Substitutions in a minibinder against a Demequina oxidase family protein

The surface covered by this binder was made mostly of loops, with a few strand and helix residues alongside. It offered nonpolar side chains, threonine hydroxyls, exposed backbone groups and charges of both signs. It belonged to a pyridoxamine 5'-phosphate oxidase family protein from Demequina. All structures and binding outcomes described here were computed rather than measured.

Target sequence: MDDRPRRAAVRALLVEAAVWTMATRAEGGALRSRPVTLFADAPEGGADALVLTAASSRKAVDLERWPEVALAGPVPGGWLAAGGTARVIRDPEQVARHVSRLAPGVPAEGVCVLAVTLDEARRWTVLSSDPFDNQVEPLLP

Starting minibinder, 94 residues: MSELSVSLEVLLETPDRFPRRITLTGVDADKYERRLEALGRQYLDAGQITAATVRRDGDRLTMDMELAEPSIDLDATIQAQVNAIRRDAEAARQ

Here is the predicted structure of the unmutated complex.
């Protein structure tokens, strides 16, 4: 089954919230998380979402060594949780192109791009005011 | 019909000033004036900006913001909101 429609549906959900929690690995097996902003409405290549962040950020440095990433955030009716890998783009020409396309008001100096490709995504839908009354829907694979 | 334009601009910075401007034209001015005011209040309440001024001049809306500190991540967040406004406004014009 062609997964392009399911990927498009996941990307549409990623666009619903501007800010997502991203979890990454660190030295010694530690897990770190922080809010990030995703650009999922103009995907390019194999990436499902792009993050513009400081080139010196801990998340960027850590992802170059340990590319596994998890994302979680609110969607209509509940939550989306997704996982995959991120590639860190530091090439100045590629960074400038992505910044110009995604965030034309933002200077490219000091920026890197995290290109996130998802291989798992699940949606939790809350069915009532009871937080334990929910449905889990796998979206990827 | 007015041309739709939605943009974020990083204005000239100094060591203690980090001004940003959102400009909208070709949108439902009453609706989006309220949306910009709500966005500014949100950022003020979160301590991410220290000032927000929304102005309407004809069919042009602007919001001038003063960031509490320079932040690539905050600039990306603001740009994502600008993109969301653009998508909403484009959809409304169909």
């Amino acid at each position: 089954m062609d997964d392009r429609p399911r990927r498009a549906a996941v990307r549409a959900l990623l666009v619903e919230a501007a800010v997502w929690t991203m979890a990454t690995r660190a030295e010694g097996g530690a897990l770190r998380s922080r809010p990030v902003t995703l650009f999922a409405d103009a995907p390019e290549g194999g990436a499902d979402a792009l993050v513009l962040t400081a080139a010196s950020s801990r998340k960027a440095v850590d992802l170059e060594r340990w590319p596994e990433v998890a994302l979680a955030g609110p969607v209509p009716g509940g939550w989306l949780a997704a996982g995959g890998t991120a590639r860190v783009i530091r090439d100045p020409e590629q960074v400038a192109r992505h910044v110009s396309r995604l965030a034309p008001g933002v200077p490219a100096e000091g920026v890197c791009v995290l290109a996130v490709t998802l291989d798992e995504a699940r949606r939790w839908t809350v069915l009532s005011s009871d937080p334990f009354d929910n449905q889990v829907e796998p979206l990827l694979p | 019909m007015s041309e739709l334009s939605v943009s974020l601009e990083v204005l000239l910075e100094t060591p203690d000033r980090f001004p940003r401007r959102i400009t909208l034209t070709g949108v439902d001015a009453d609706k989006y004036e309220r949306r910009l005011e709500a966005l500014g209040r949100q950022y003020l309440d979160a301590g991410q900006i220290t000032a927000a001024t929304v102005r309407r001049d004809g069919d042009r809306l602007t919001m001038d913001m003063e960031l509490a500190e320079p932040s690539i991540d905050l600039d990306a967040t603001i740009q994502a909101q600008v993109n969301a406004i653009r998508r909403d406004a484009e959809a409304a014009r169909q």

The binder made contact mainly through its second helix, from Ile72 to Arg87, and also through its first strand. Each round tested one or two substitutions in the best design so far, called the reference. A variant's substitutions were carried forward only if it ranked above that reference.

Round 1 placed V10Y in the first strand, and the binder was predicted to bind far worse. Val10 had rested against target Pro107, whereas the tyrosine lay along Pro104, Gly105 and Val106 of the same loop. The ring reached more of the loop but gave up the proline, suggesting that a broader contact need not be a better fit.

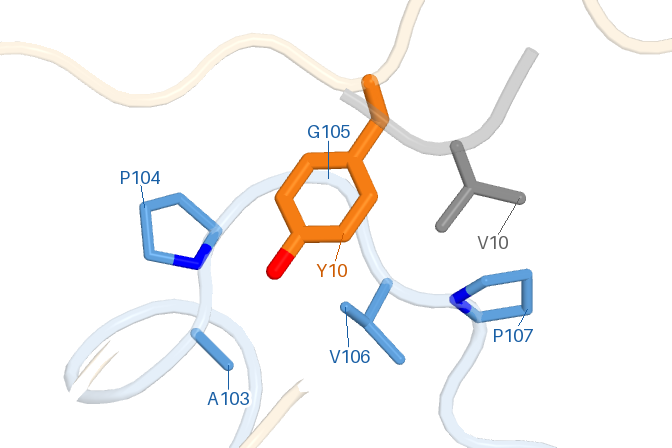
V10Y beside target residues Ala103 to Pro107, with the old side chain in gray, the new one in orange and the target in blue. The close-ups each come from a single predicted structure, whose polar contacts are dashed; a bond that most other predictions lack is treated as absent in the text.

Round 2 paired I72W with D73H in the second helix, which greatly hindered modelled binding. Ile72 had nestled against target Thr53, Ala54, Gly110 and Val111, while Asp73 hydrogen-bonded to Thr53 and formed a salt bridge with Lys59. The variant could not be placed reliably. Tryptophan's bulk, the loss of the negative charge, or both may have been responsible.

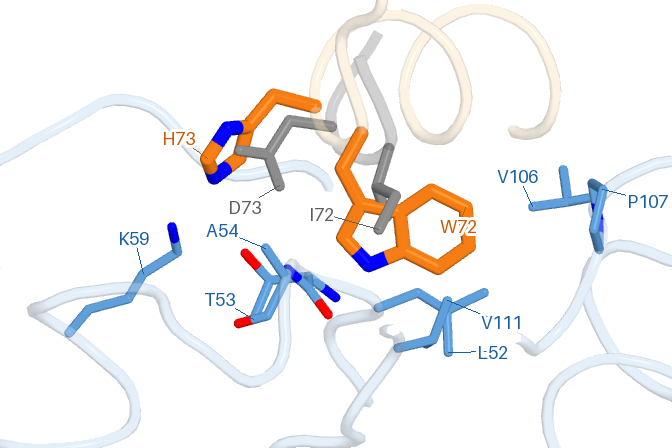
I72W and D73H laid onto the reference pose, near target Thr53, Ala54, Lys59 and Val111.

What D75E did in round 3 was sharply reduce predicted binding. Glutamate leaned on target Val106 as aspartate had, and binder Ile72, on the same helix, gained contact with target Leu52. These contacts did not explain the decline.

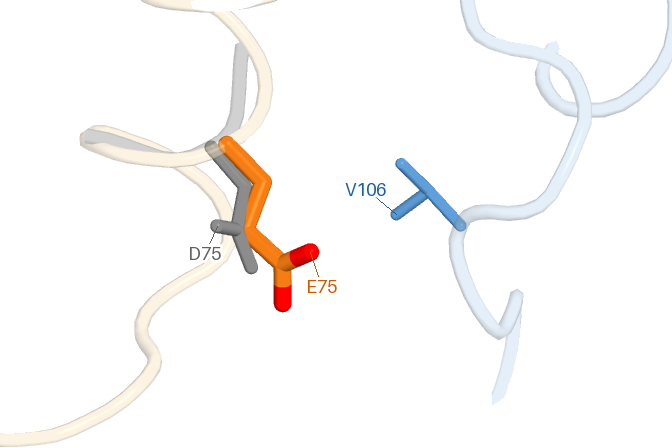
D75E next to target Val106.

Round 4 tried L8I in the first strand, and computed affinity declined from the reference. Leu8 had only grazed target Gly105 and Val106, and isoleucine grazed Pro104 instead. The two side chains have the same size but branch differently, so shape may have mattered, though such faint contacts offered little evidence.

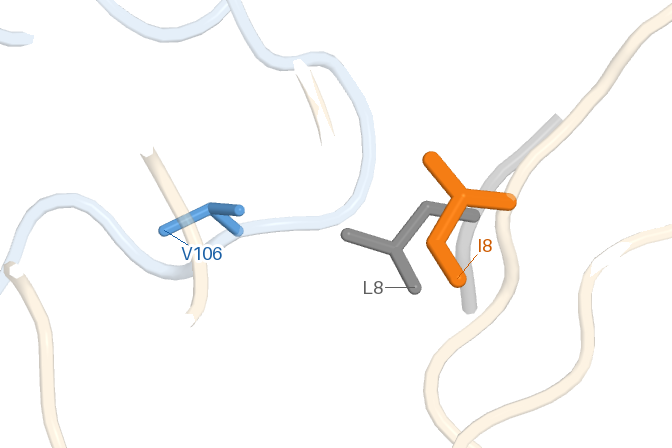
L8I next to target Val106.

With L8E and T77F in round 5, affinity was expected to fall steeply. Binder Leu8 had sat at the fringe of the interface, and Thr77, in the second helix, had hydrogen-bonded to target Thr37. No dependable model of the complex emerged. A phenylalanine side chain cannot make that bond, and glutamate put a charge at a formerly nonpolar position, so either could have done harm.

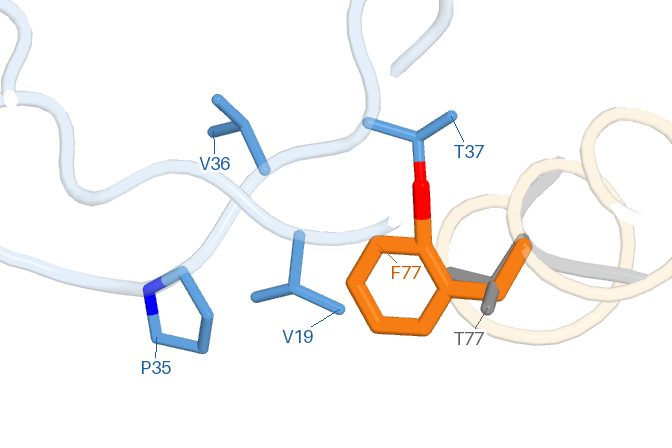
T77F near target Val19, Pro35, Val36 and Thr37.

When introduced in round 6, Q81E severely impaired predicted binding. Gln81, in the second helix, had merely brushed target Ala18, yet the variant's position on the target was uncertain. Glutamate is close to glutamine in shape, which pointed to the added charge, but the contacts did not show why it would matter so much.

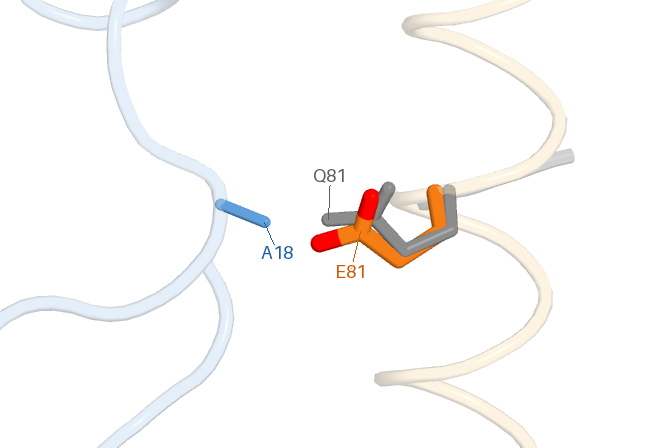
Q81E next to target Ala18.

With N83I in place for round 7, the binder was predicted to bind far worse. Asn83 had reached from the second helix to hydrogen-bond with the backbone of target Leu102. Isoleucine has no polar side-chain group to do this, which may be why the variant found no convincing placement.

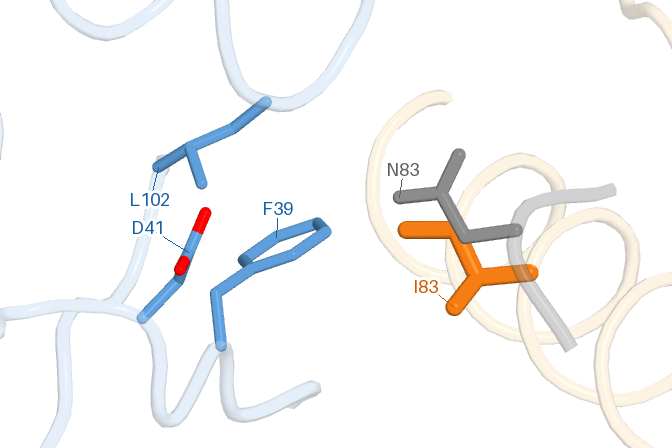
N83I near target Phe39, Asp41 and Leu102.

Round 8 combined I72S and A76Y, which strongly hindered computed binding. Ser72 kept only a light touch on target Thr53, Ala54 and Val111. Binder Ala76 had met target Phe39, and the tyrosine added Leu52, Ala103, Val106 and Val111, plus a hydrogen bond to the backbone of Pro107. Either these gains failed to repay the lost isoleucine packing, or the large ring was itself a burden.

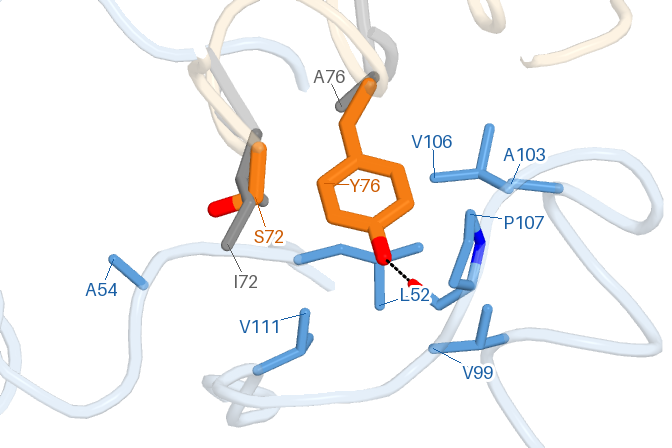
I72S and A76Y among target Leu52, Ala54, Ala103, Val106, Pro107 and Val111.

In round 9, the effect of A80P was to reduce predicted binding drastically. Ala80 had lain just within reach of target Thr37 and Phe39, and the variant gave no trustworthy bound structure. Proline lacks the backbone amide hydrogen that a helix relies on, so it probably distorted the helix carrying most of the interface.

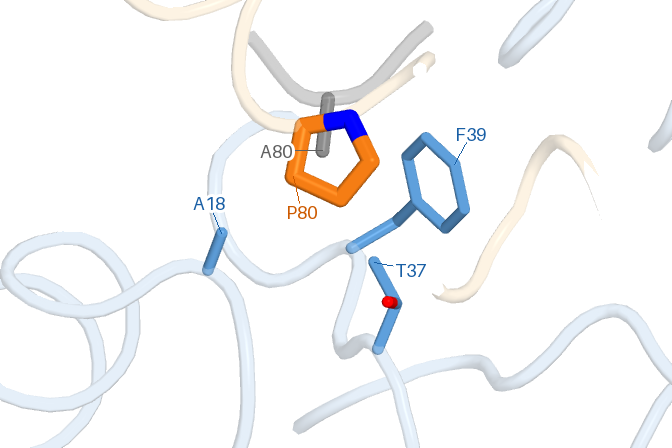
A80P laid onto the reference pose, near target Ala18, Thr37 and Phe39.

Round 10 tested Q79Y with A80F, and modelled affinity dropped far below the reference. Gln79 had pressed against target Phe39 and Ala103, with binder Ala80 close beside it. How the variant would sit was unresolved. Neighboring aromatic rings may have been too bulky to let the helix lie against the target.

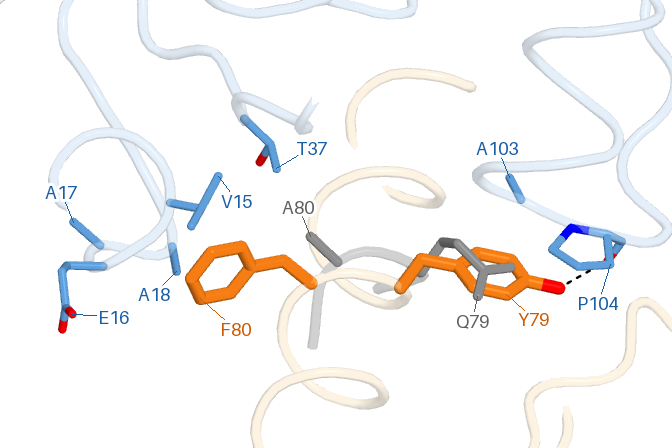
Q79Y and A80F near target Ala18, Thr37, Ala103 and Pro104.

With D73E in round 11, affinity was expected to increase. Glutamate preserved the hydrogen bond to target Thr53 and the salt bridge with Lys59. It also packed against Thr53 and hydrogen-bonded to the backbone of Ala54. Its extra methylene group apparently let the same charge reach further along the target strand. This variant became the reference.

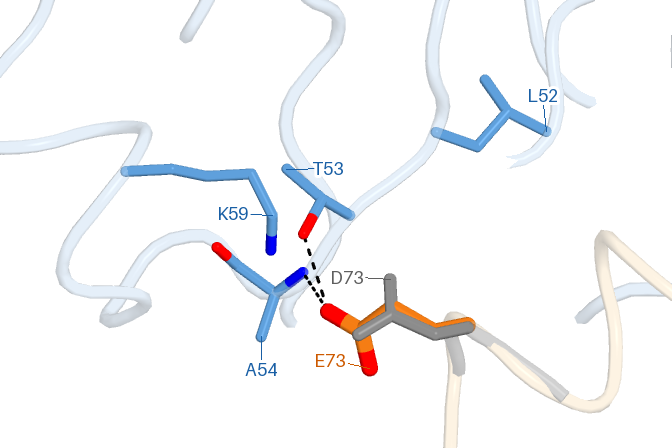
D73E beside target Leu52, Thr53, Ala54 and Lys59.

Introduced into that reference in round 12, D75M and A76Q greatly impaired predicted binding. Asp75 had lain against target Val106, and Ala76 against Phe39, but the variant had no reliable placement. Methionine might seem a natural partner for valine, yet any benefit was hidden. Removing the aspartate or setting a longer, polar side chain against the phenyl ring could each have been costly.

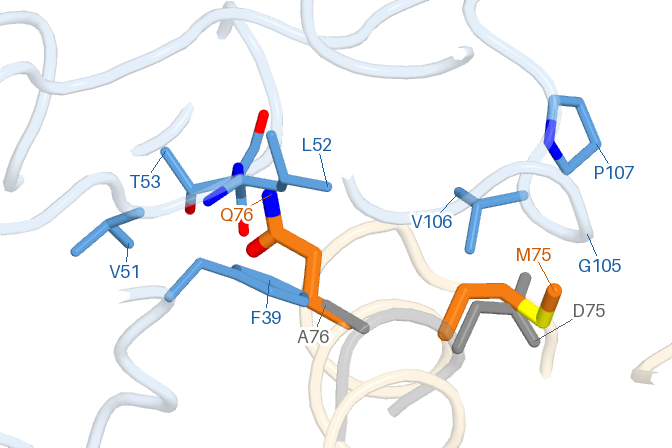
D75M and A76Q laid onto the reference pose, near target Phe39, Leu52 and Val106.

With E73Y and A76W in round 13, the binder was modelled as binding far worse. Tyr73 lost the glutamate's hydrogen bonds and salt bridge, and only skimmed target Thr37, Thr53 and Ala54. Trp76 met target Phe39, Leu52, Thr53 and Val111, and the binder shifted. Its Val10 left target Pro107, its Ile72 traded Thr53 and Ala54 for Val106, and its Gln79 reached Leu102. Added bulk and a lost polar anchor plausibly unseated the helix.

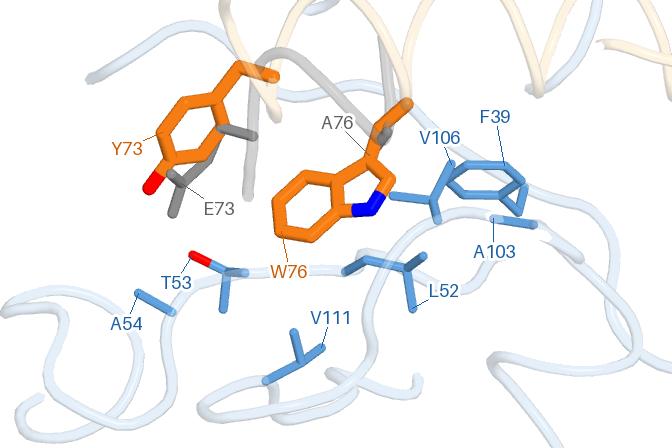
E73Y and A76W among target Phe39, Leu52, Thr53, Ala54 and Val111.

Round 14 brought V10Q and D75G, which heavily hindered predicted binding. Gln10 still touched target Pro107, but Gly75 scarcely reached Val106. Binder Ile72 and Glu73 lost their packing against target Gly110 and Thr53, respectively, although binder Arg87 gained packing against target Asp41. Glycine may have loosened the helix, and glutamine may have suited the proline less well than valine did.

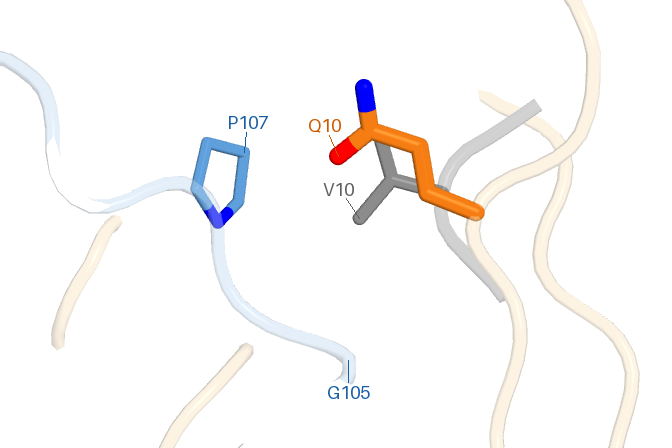
V10Q beside target Gly105 and Pro107.

What I72Y and Q79L did in round 15 was reduce computed binding by a wide margin. In the reference, Ile72 fitted between target Thr53, Ala54, Gly110 and Val111, and Gln79 touched Ala103. The variant's contacts could not be established. As in round 2, an aromatic ring at position 72 may have been too large, but a second substitution again clouded the cause.

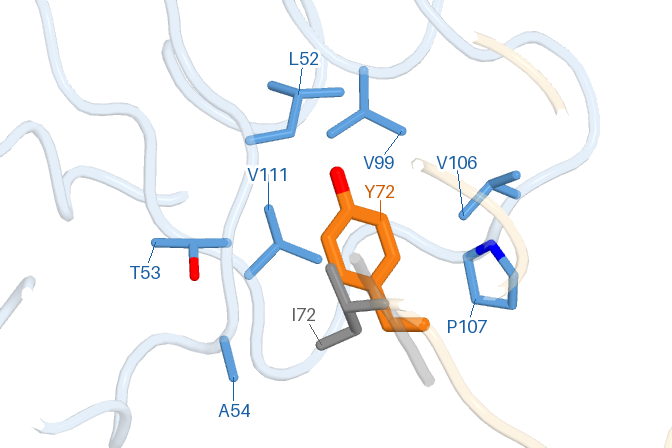
I72Y among target Leu52, Thr53, Ala54, Val106 and Val111.

Round 16 joined V10K to A76G, and predicted affinity showed a large decline from the reference. Val10 and Ala76 had supplied nonpolar contacts to target Pro107 and Phe39, respectively, and the variant settled into no clear position. Lysine brought a charge to the first site, while glycine removed a methyl group from the second and may have weakened the helix.

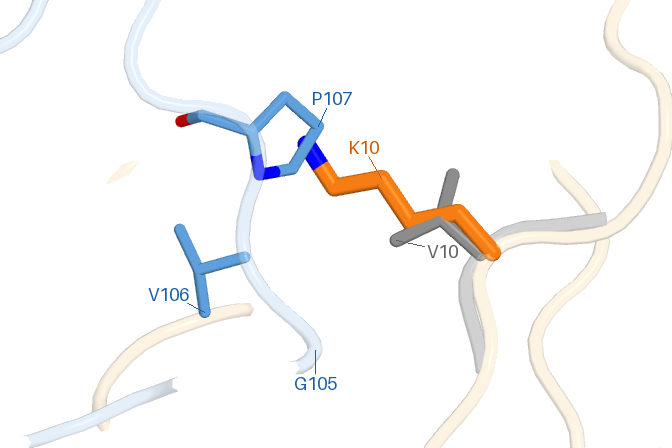
V10K laid onto the reference pose, beside target Gly105, Val106 and Pro107.

With T77N and Q79A in round 17, affinity was expected to increase greatly. Asn77 kept the hydrogen bond to target Thr37, Ala79 kept the contact with Ala103, and binder Arg87 gained packing against target Asp41. Asparagine may have offered better bonding geometry, and the small, helix-favoring alanine may have allowed a closer fit. The contacts changed too little to settle this, and neither substitution was tested alone. Both were carried forward.

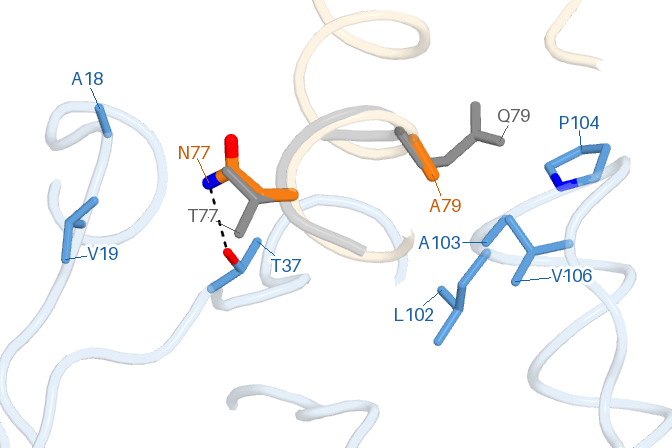
T77N and Q79A near target Val19, Thr37, Leu102 and Ala103.

The best design overall therefore carried D73E, T77N and Q79A. It ranked far above the starting design, and its interface was predicted with confidence.

Final sequence: MSELSVSLEVLLETPDRFPRRITLTGVDADKYERRLEALGRQYLDAGQITAATVRRDGDRLTMDMELAEPSIELDANIAAQVNAIRRDAEAARQ

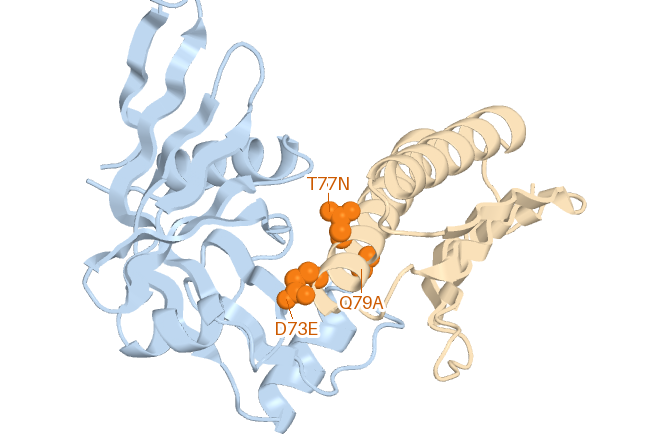
The whole final complex, with the target in pale blue, the binder in pale orange and the side chains of D73E, T77N and Q79A as orange spheres.

Against this target, the predictions favored a helix with well-placed polar anchors. Binder position 73 did best as glutamate, long enough to engage target Thr53, Lys59 and the backbone of Ala54. Asparagine at 77, bonding to target Thr37, was favored in combination with alanine at 79. Binder Asn83 supplied a hydrogen bond to the backbone of target Leu102, and Arg87, which was never varied, formed a salt bridge with target Asp41.

Around those anchors, the predictions favored compact side chains. These were binder Val10 against target Pro107, Ile72 against the patch around Ala54 and Val111, Asp75 against Val106, and alanines at 76, 79 and 80 facing Phe39 and Ala103. They also favored keeping binder Leu8 and Gln81 at the margins. They argued against aromatic rings on the binding face, proline or glycine in the helix, and side chains unable to keep the anchoring hydrogen bonds, although much of that evidence came from paired substitutions.